# Designing a nanobody against diphthamide biosynthesis protein 3

The target is diphthamide biosynthesis protein 3 from Debaryomyces hansenii: METIYDEIEIEDFTFDPVTQLFQYPCPCGDRFAVSIDDLNDGEDIAVCPSCSLMVKVIFEPEDLQEYYDEI

The starting nanobody, numbered sequentially along its chain, is: QVQLVESGGGLVQTGGSLRLSCAASGRTSDIYTMGWFRQAPGKEREFVSSIRVSGGTTFYANSVKGRFTISRDNAKNTVYLQMNSLKAEDTAVYYCAAIVPIYGDPRRGEFEFYWGQGTQVTVSS

In silico complex, binder last:
Amino acid sequence: METIYDEIEIEDFTFDPVTQLFQYPCPCGDRFAVSIDDLNDGEDIAVCPSCSLMVKVIFEPEDLQEYYDEI
Amino acid sequence: QVQLVESGGGLVQTGGSLRLSCAASGRTSDIYTMGWFRQAPGKEREFVSSIRVSGGTTFYANSVKGRFTISRDNAKNTVYLQMNSLKAEDTAVYYCAAIVPIYGDPRRGEFEFYWGQGTQVTVSS
């Protein structure tokens, strides 16, 4: 059974425009990660690469557009 | 290993334009994003713009939005920064960067940064 550890609002993630990843601290000491392009393609799960815990990313499509640059 | 060579810097008056180029060579297939950073005297290096190699998604620092445009020539592994409406505060050494996932998986959040030697941009009134 796949277990979602928590549901995290996108506003609580840290966005890095260099790597283009959203990240959020994992209890194991690593970070949950998902790219903005993956969220835009319909993914809503961020995964911790060290312990494989998952969180659901809570957002509306319009929330992502605020991160993408105009033009 | 990735090698980066910047060009296009120089002296320009306020309101002017410059176009920077950055050519990548070596193991360029490993590059996840390329971008531009800048460092003014006495300040920390700051993010200017990035472009994702796959798909071309771009980001800009708020201070340059609407004035600077990043683009990439996929065939030449070359990234450009078109700088318009230049201001004195844009004066800095501009560095090209290539960002490579250390384990081949960007979700691990561990990246190696490759830097060029920098090109000076000086904006005078």

Every structure and every statement about binding here comes from computed predictions, not from measurement.

## Around the target's V18 and Q20

Which way does predicted affinity move with F113Y in the binder? It stays about level. This CDR3 phenylalanine rests against V18 in a target loop, and tyrosine does the same, so the added hydroxyl seems to matter little. The starting design remains the incumbent, the best so far, on which each trial builds.

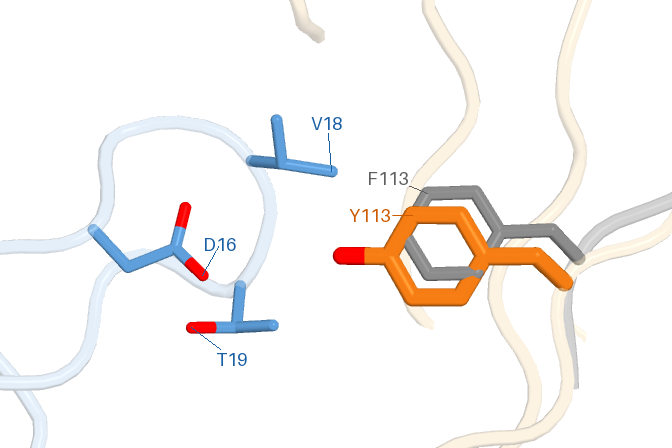
F113Y near target D16, V18 and T19, with the old side chain in gray, the new one in orange and target residues in blue. Dashes in these pictures mark polar contacts in a single prediction; the description keeps to bonds found in a majority of the models.

What is the predicted binding verdict on I51V? No real change. Isoleucine and the smaller valine both just graze the target's Q20 from CDR2, so there is probably little to lose. The binder's K65 gains contact with target D69, but the incumbent stays.

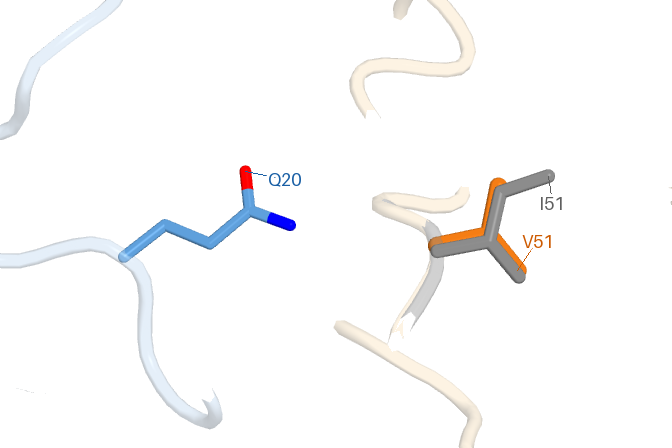
I51V beside target Q20.

## CDR2 and the loop around P17

Could S50R/P106Q/G109E cost the binder some of its grip? Yes, the predicted grip loosens sharply, and the model cannot place the binder reliably. In the incumbent, S50 of CDR2 hydrogen-bonds to the backbone of target P17, while P106 and G109 of CDR3 brush target L21. Arginine may be too bulky for the serine's place, but any of the changes could be responsible.

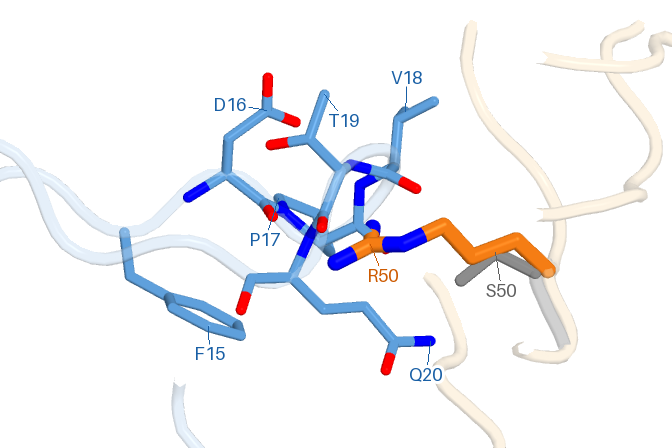
S50R overlaid on the incumbent's pose, with target F15 through Q20.

Suppose we introduce F59R: what happens to binding? It is predicted to fall steeply, with no dependable bound arrangement. The binder's F59, in CDR2, nestles among the target's F15, P17, Q20, I36, Y67 and Y68. This mostly nonpolar site suits an aromatic ring and would presumably repay a buried charge poorly.

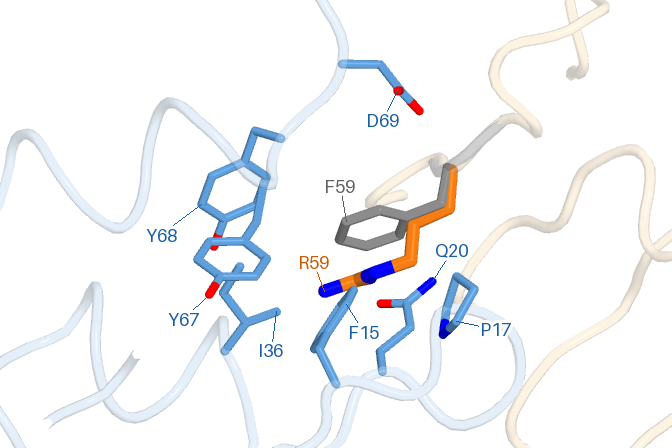
F59R overlaid on the incumbent's pose, among target F15, P17, I36, Y67 and Y68.

Where does Y32L/T58N/F59V take the predicted affinity? Far downward, leaving the pose uncertain. The binder's Y32, in CDR1, only skims target T19 and S35, and T58, in CDR2, skims target D69. The likeliest cause is therefore at 59, where valine keeps the nonpolar character but offers much less surface, though this trial does not isolate it.

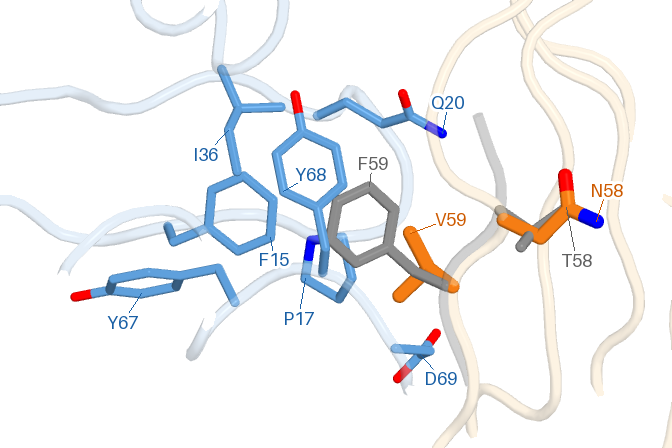
T58N/F59V overlaid on the incumbent's pose, near target F15, P17, Y68 and D69.

## The loops facing V18, T19 and Q20

How is T33I judged for binding? Favorably: predicted binding is stronger. The CDR1 threonine gives up a hydrogen bond to the backbone of target V18, and isoleucine instead lies against target T19 and Q20. The binder's Y32 also gains a hydrogen bond to the T19 backbone, and its R52 settles against target D37. A closer fit apparently outweighs the lost bond, and this design becomes the incumbent.

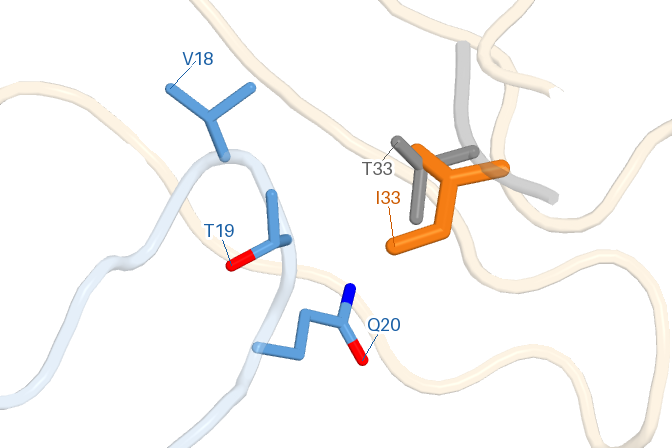
T33I beside target V18, T19 and Q20.

Might F113G weaken the binder's hold? Yes, the predicted hold is much weaker. Without a side chain, this CDR3 position no longer covers target V18, and the bond from binder Y32 to target T19 disappears too. Since tyrosine was tolerated here, the ring seems to be what counts, although glycine may also loosen the loop.

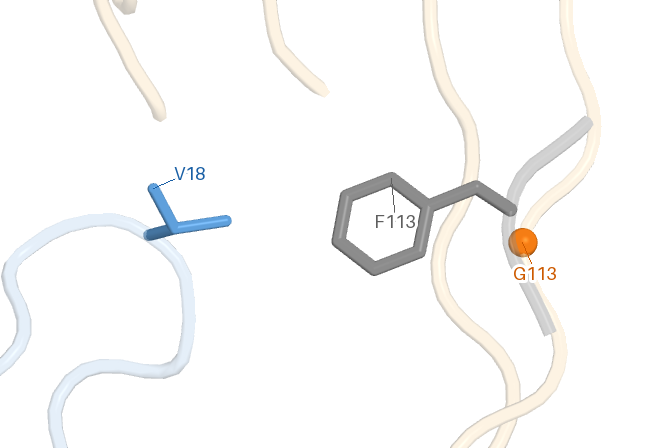
F113G beside target V18.

If we make Y32F/I33L/F59Y, what becomes of binding? Predicted binding drops heavily, and no trustworthy pose emerges. These look like mild changes, yet they alter the binder's Y32, now bonded to the target's T19 backbone, reshape the newly fitted I33, and add a hydroxyl to the enclosed ring at 59. Their effects cannot be separated.

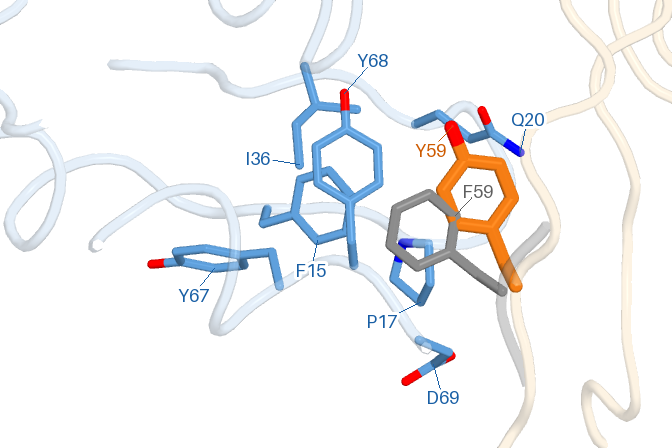
F59Y overlaid on the incumbent's pose, among target F15, P17, I36, Y67 and Y68.

## CDR3 and its neighboring loops

In which direction does G104D shift predicted affinity? Strongly downward, with the binder's placement in doubt. This CDR3 glycine makes no lasting contact with the target, so contacts do not explain the result. The loop may need a backbone shape that glycine allows, or the acidic target may disfavor more negative charge.

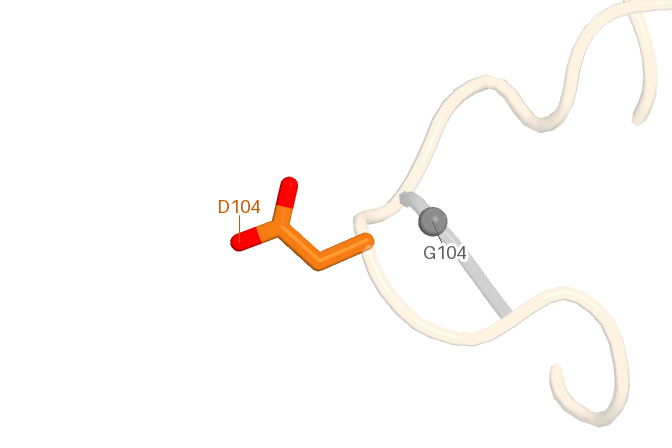
G104D overlaid on the incumbent's pose, with no target residue close enough to be drawn.

What is the verdict on Y32R/I33V/I51M? Unfavorable: predicted binding is far weaker, and the complex is poorly defined. Arginine replaces the CDR1 tyrosine bonded to target T19, valine trims the side chain lying against target T19 and Q20, and methionine alters a CDR2 position at the fringe. Disturbed CDR1 contacts are a plausible cause, but remain unproven.

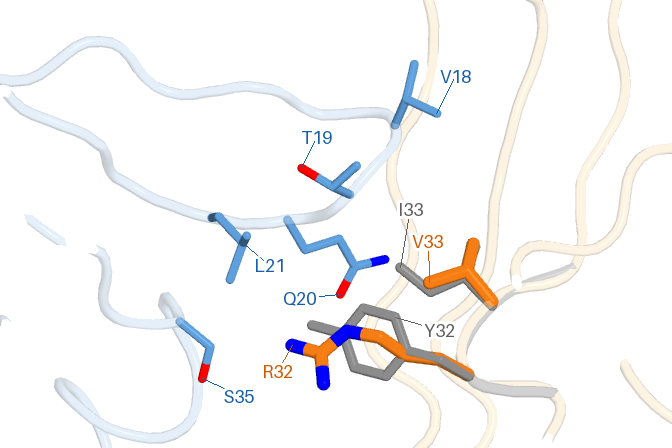
Y32R/I33V overlaid on the incumbent's pose, near target V18, T19, Q20 and L21.

Could Y32F/P106V/R108D loosen the grip? Yes, greatly in the prediction, which finds no convincing pose. The binder loses the hydroxyl of Y32, the rigid proline near target L21, and the CDR3 arginine that leans on target P49. Reversing that charge could be costly against an acidic protein, though the other changes may contribute.

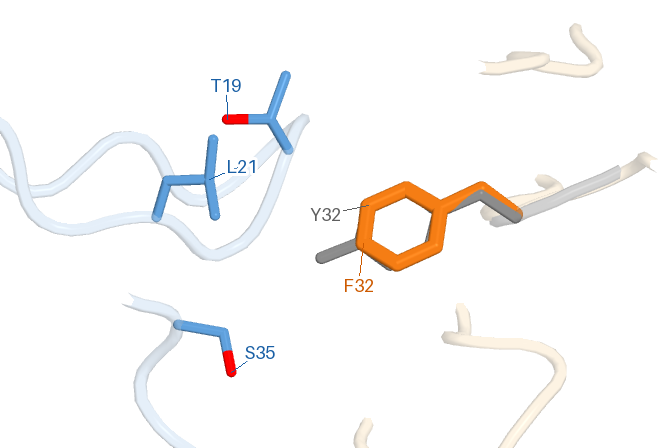
Y32F overlaid on the incumbent's pose, near target T19, L21 and S35.

Say we try F59Y/R108W/G109S: how does binding respond? It is predicted to decrease greatly, and the docking becomes unreliable. Tyrosine again brings a polar group into the site around binder position 59. In CDR3, tryptophan replaces the arginine at target P49, and serine replaces a glycine grazing target L21, Q23 and R31. Both F59Y variants fare badly, but neither tests that change alone.

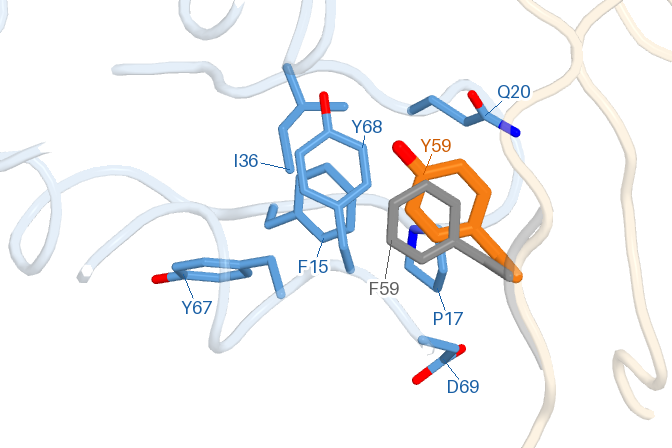
F59Y overlaid on the incumbent's pose, near target F15, P17, Q20, I36 and Y68.

Which way does predicted affinity go with Y32W/F59N/F111W? A long way down, without a settled pose. Tryptophan enlarges both the binder's Y32, at target T19, and its CDR3 residue F111, which sits against target T19 and L21. Asparagine meanwhile makes position 59 small and polar. Crowding around T19, an underfilled site at 59, or both could account for the loss.

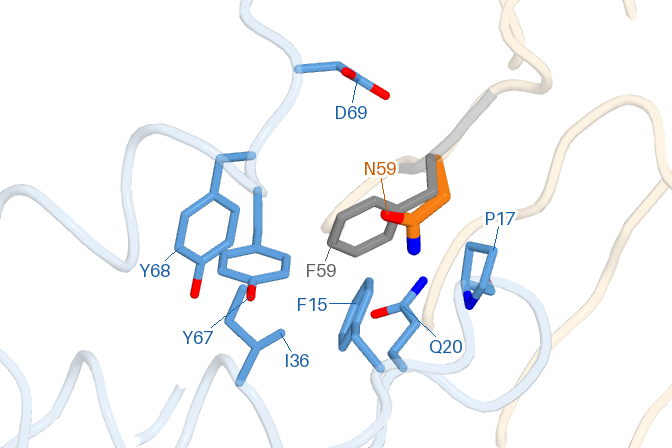
F59N overlaid on the incumbent's pose, among target F15, P17, I36, Y67 and Y68.

How does M34L rate for binding? Indifferent: the prediction hardly changes. Neither methionine nor leucine at this CDR1 position keeps up any contact with the target, and one similarly sized nonpolar side chain probably serves as well as the other. The incumbent still carries only T33I.

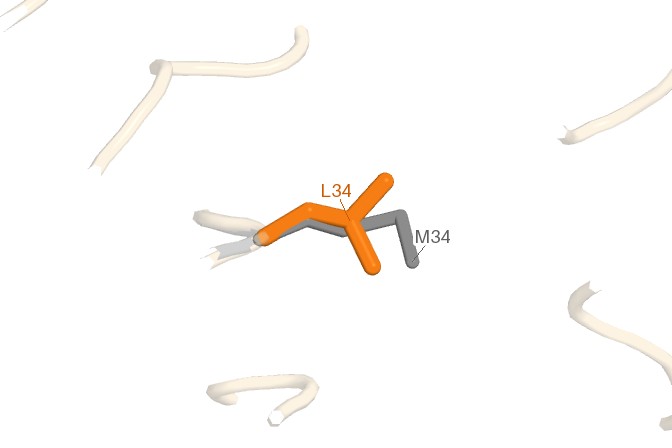
M34L, with no target residue close enough to be drawn.

Might P106S cost some grip? Yes, the predicted grip slackens severely, and the model loses confidence in the pose. The proline's faint contact with target L21 hardly explains so large an effect. Perhaps serine gives up proline's restraint on CDR3 while offering too little side chain to compensate.

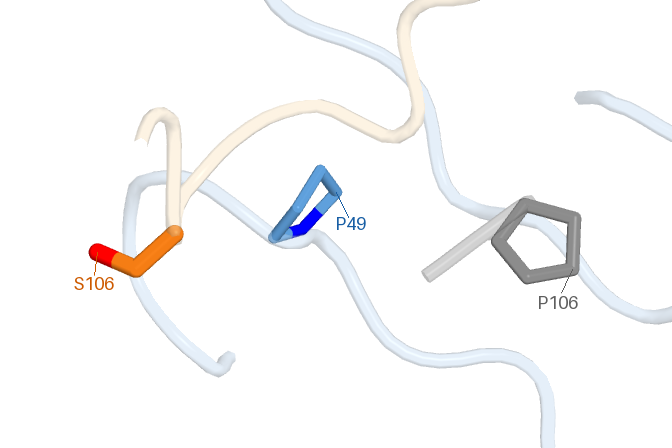
P106S overlaid on the incumbent's pose, with target P49.

## Along the target's helices

What happens to binding if we introduce Y32H/T58N/F59Q? Predicted binding falls a long way, and no credible pose remains. Histidine shortens the binder side chain at target T19, and asparagine replaces a threonine that only brushes target Q20 and D69. Glutamine puts a polar amide where the F59 ring meets target F15 and I36, which is a likely contributor.

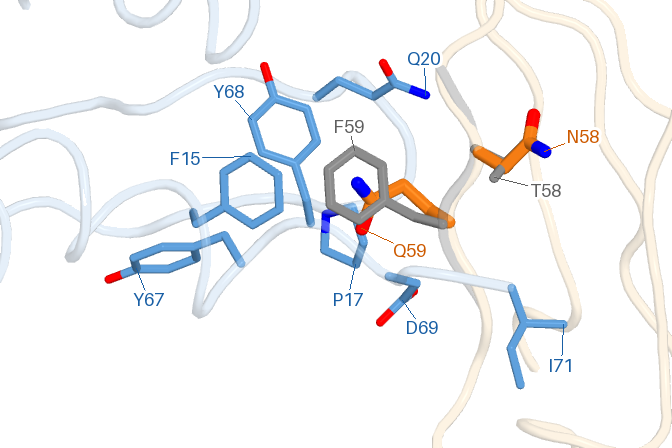
T58N/F59Q overlaid on the incumbent's pose, near target F15, P17, Y68 and D69.

Where does predicted affinity head with F59S? Steeply downward, with the bound position again uncertain. Serine is far too short to span the target's F15, P17, Q20, I36 and Y68 as phenylalanine does. Because this change comes alone and adds no charge, it suggests that losing the ring is enough to undo the interface.

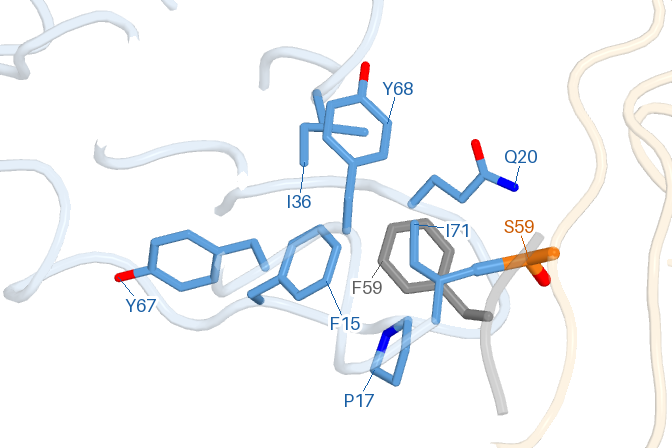
F59S among target F15, P17, Q20, I36, Y67 and Y68.

What is the binding verdict on Y32K/I33L/F59L? Unfavorable: the predicted interaction is much weaker and its geometry unresolved. Lysine and leucine replace the CDR1 pair facing target T19 and Q20. Leucine at binder position 59 is nonpolar but lacks a flat aromatic face. Shape may matter there as well as greasiness, though the CDR1 changes cloud that inference.

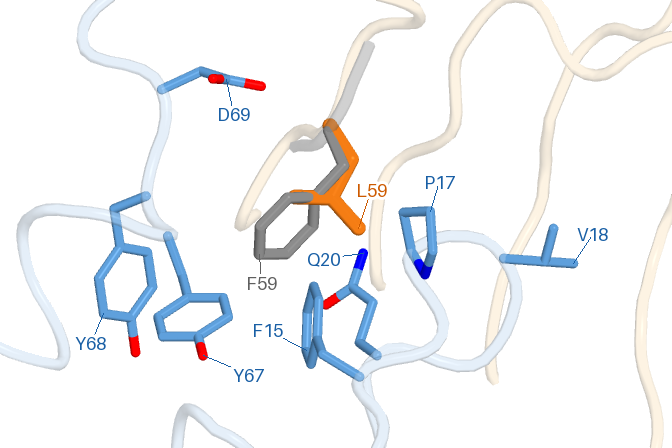
F59L overlaid on the incumbent's pose, near target F15, P17, Y67 and Y68.

Could I99V/P106Y/F113Y cost the binder some of its hold? No, the predicted hold tightens. All of these lie in CDR3. Position 99 still only grazes target V18, and the ring at 113 still covers it. Where proline merely brushed target L21, Y106 lies against target S35 and D38 and hydrogen-bonds to D38. The binder's R107 gains salt bridges to target D38 and E43, and its Y32 adds packing against target T19.

Tyrosine at 106 is the likeliest source of the gain, since it has a reach that serine lacks and F113Y was neutral earlier, but no variant isolates it. This design becomes the incumbent.

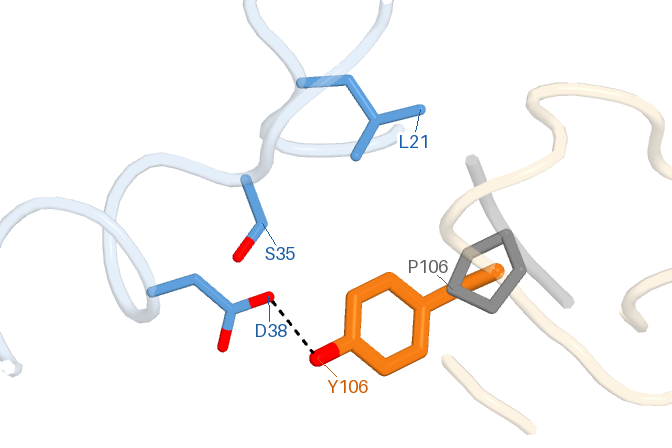
P106Y near target L21, S35 and D38.

## What this target wants from a binder

The best design carries T33I/I99V/P106Y/F113Y, has a confidently modelled interface, and is predicted to bind far better than the start. Its sequence is: QVQLVESGGGLVQTGGSLRLSCAASGRTSDIYIMGWFRQAPGKEREFVSSIRVSGGTTFYANSVKGRFTISRDNAKNTVYLQMNSLKAEDTAVYYCAAVVPIYGDYRRGEFEYYWGQGTQVTVSS

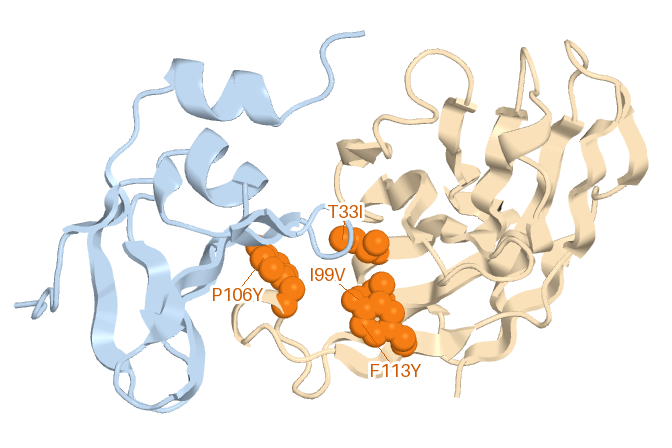
The whole final complex, with the target in pale blue, the binder in pale orange and side chains that differ from the start as orange spheres.

The predictions favor phenylalanine at binder position 59, filling the site formed by target F15, P17, Q20, I36 and Y68. Every variant that replaces it fares far worse, although only arginine and serine are tested alone. They also favor nonpolar cover for the target's P17 to L21 stretch, supplied by the binder's I33, F37, F47, F111 and an aromatic ring at 113. The binder's S50 and Y32 add hydrogen bonds to that stretch's backbone, though neither is changed in isolation.

Around this core, the modelled interface meets the target's acidic residues with positive charges and hydrogen-bond donors: binder R52 and T57 at D37, Y106 and R107 at D38, R107 at E43, and K65 at D69. The binder's E110 remains near target D30, a like-charge pairing that no trial probes.

Conservative changes at binder positions 34 and 51 make little predicted difference. The predictions argue against removing the ring at 59 or 113, and against aspartate at 104 or serine at 106, where even residues with little or no target contact can matter greatly.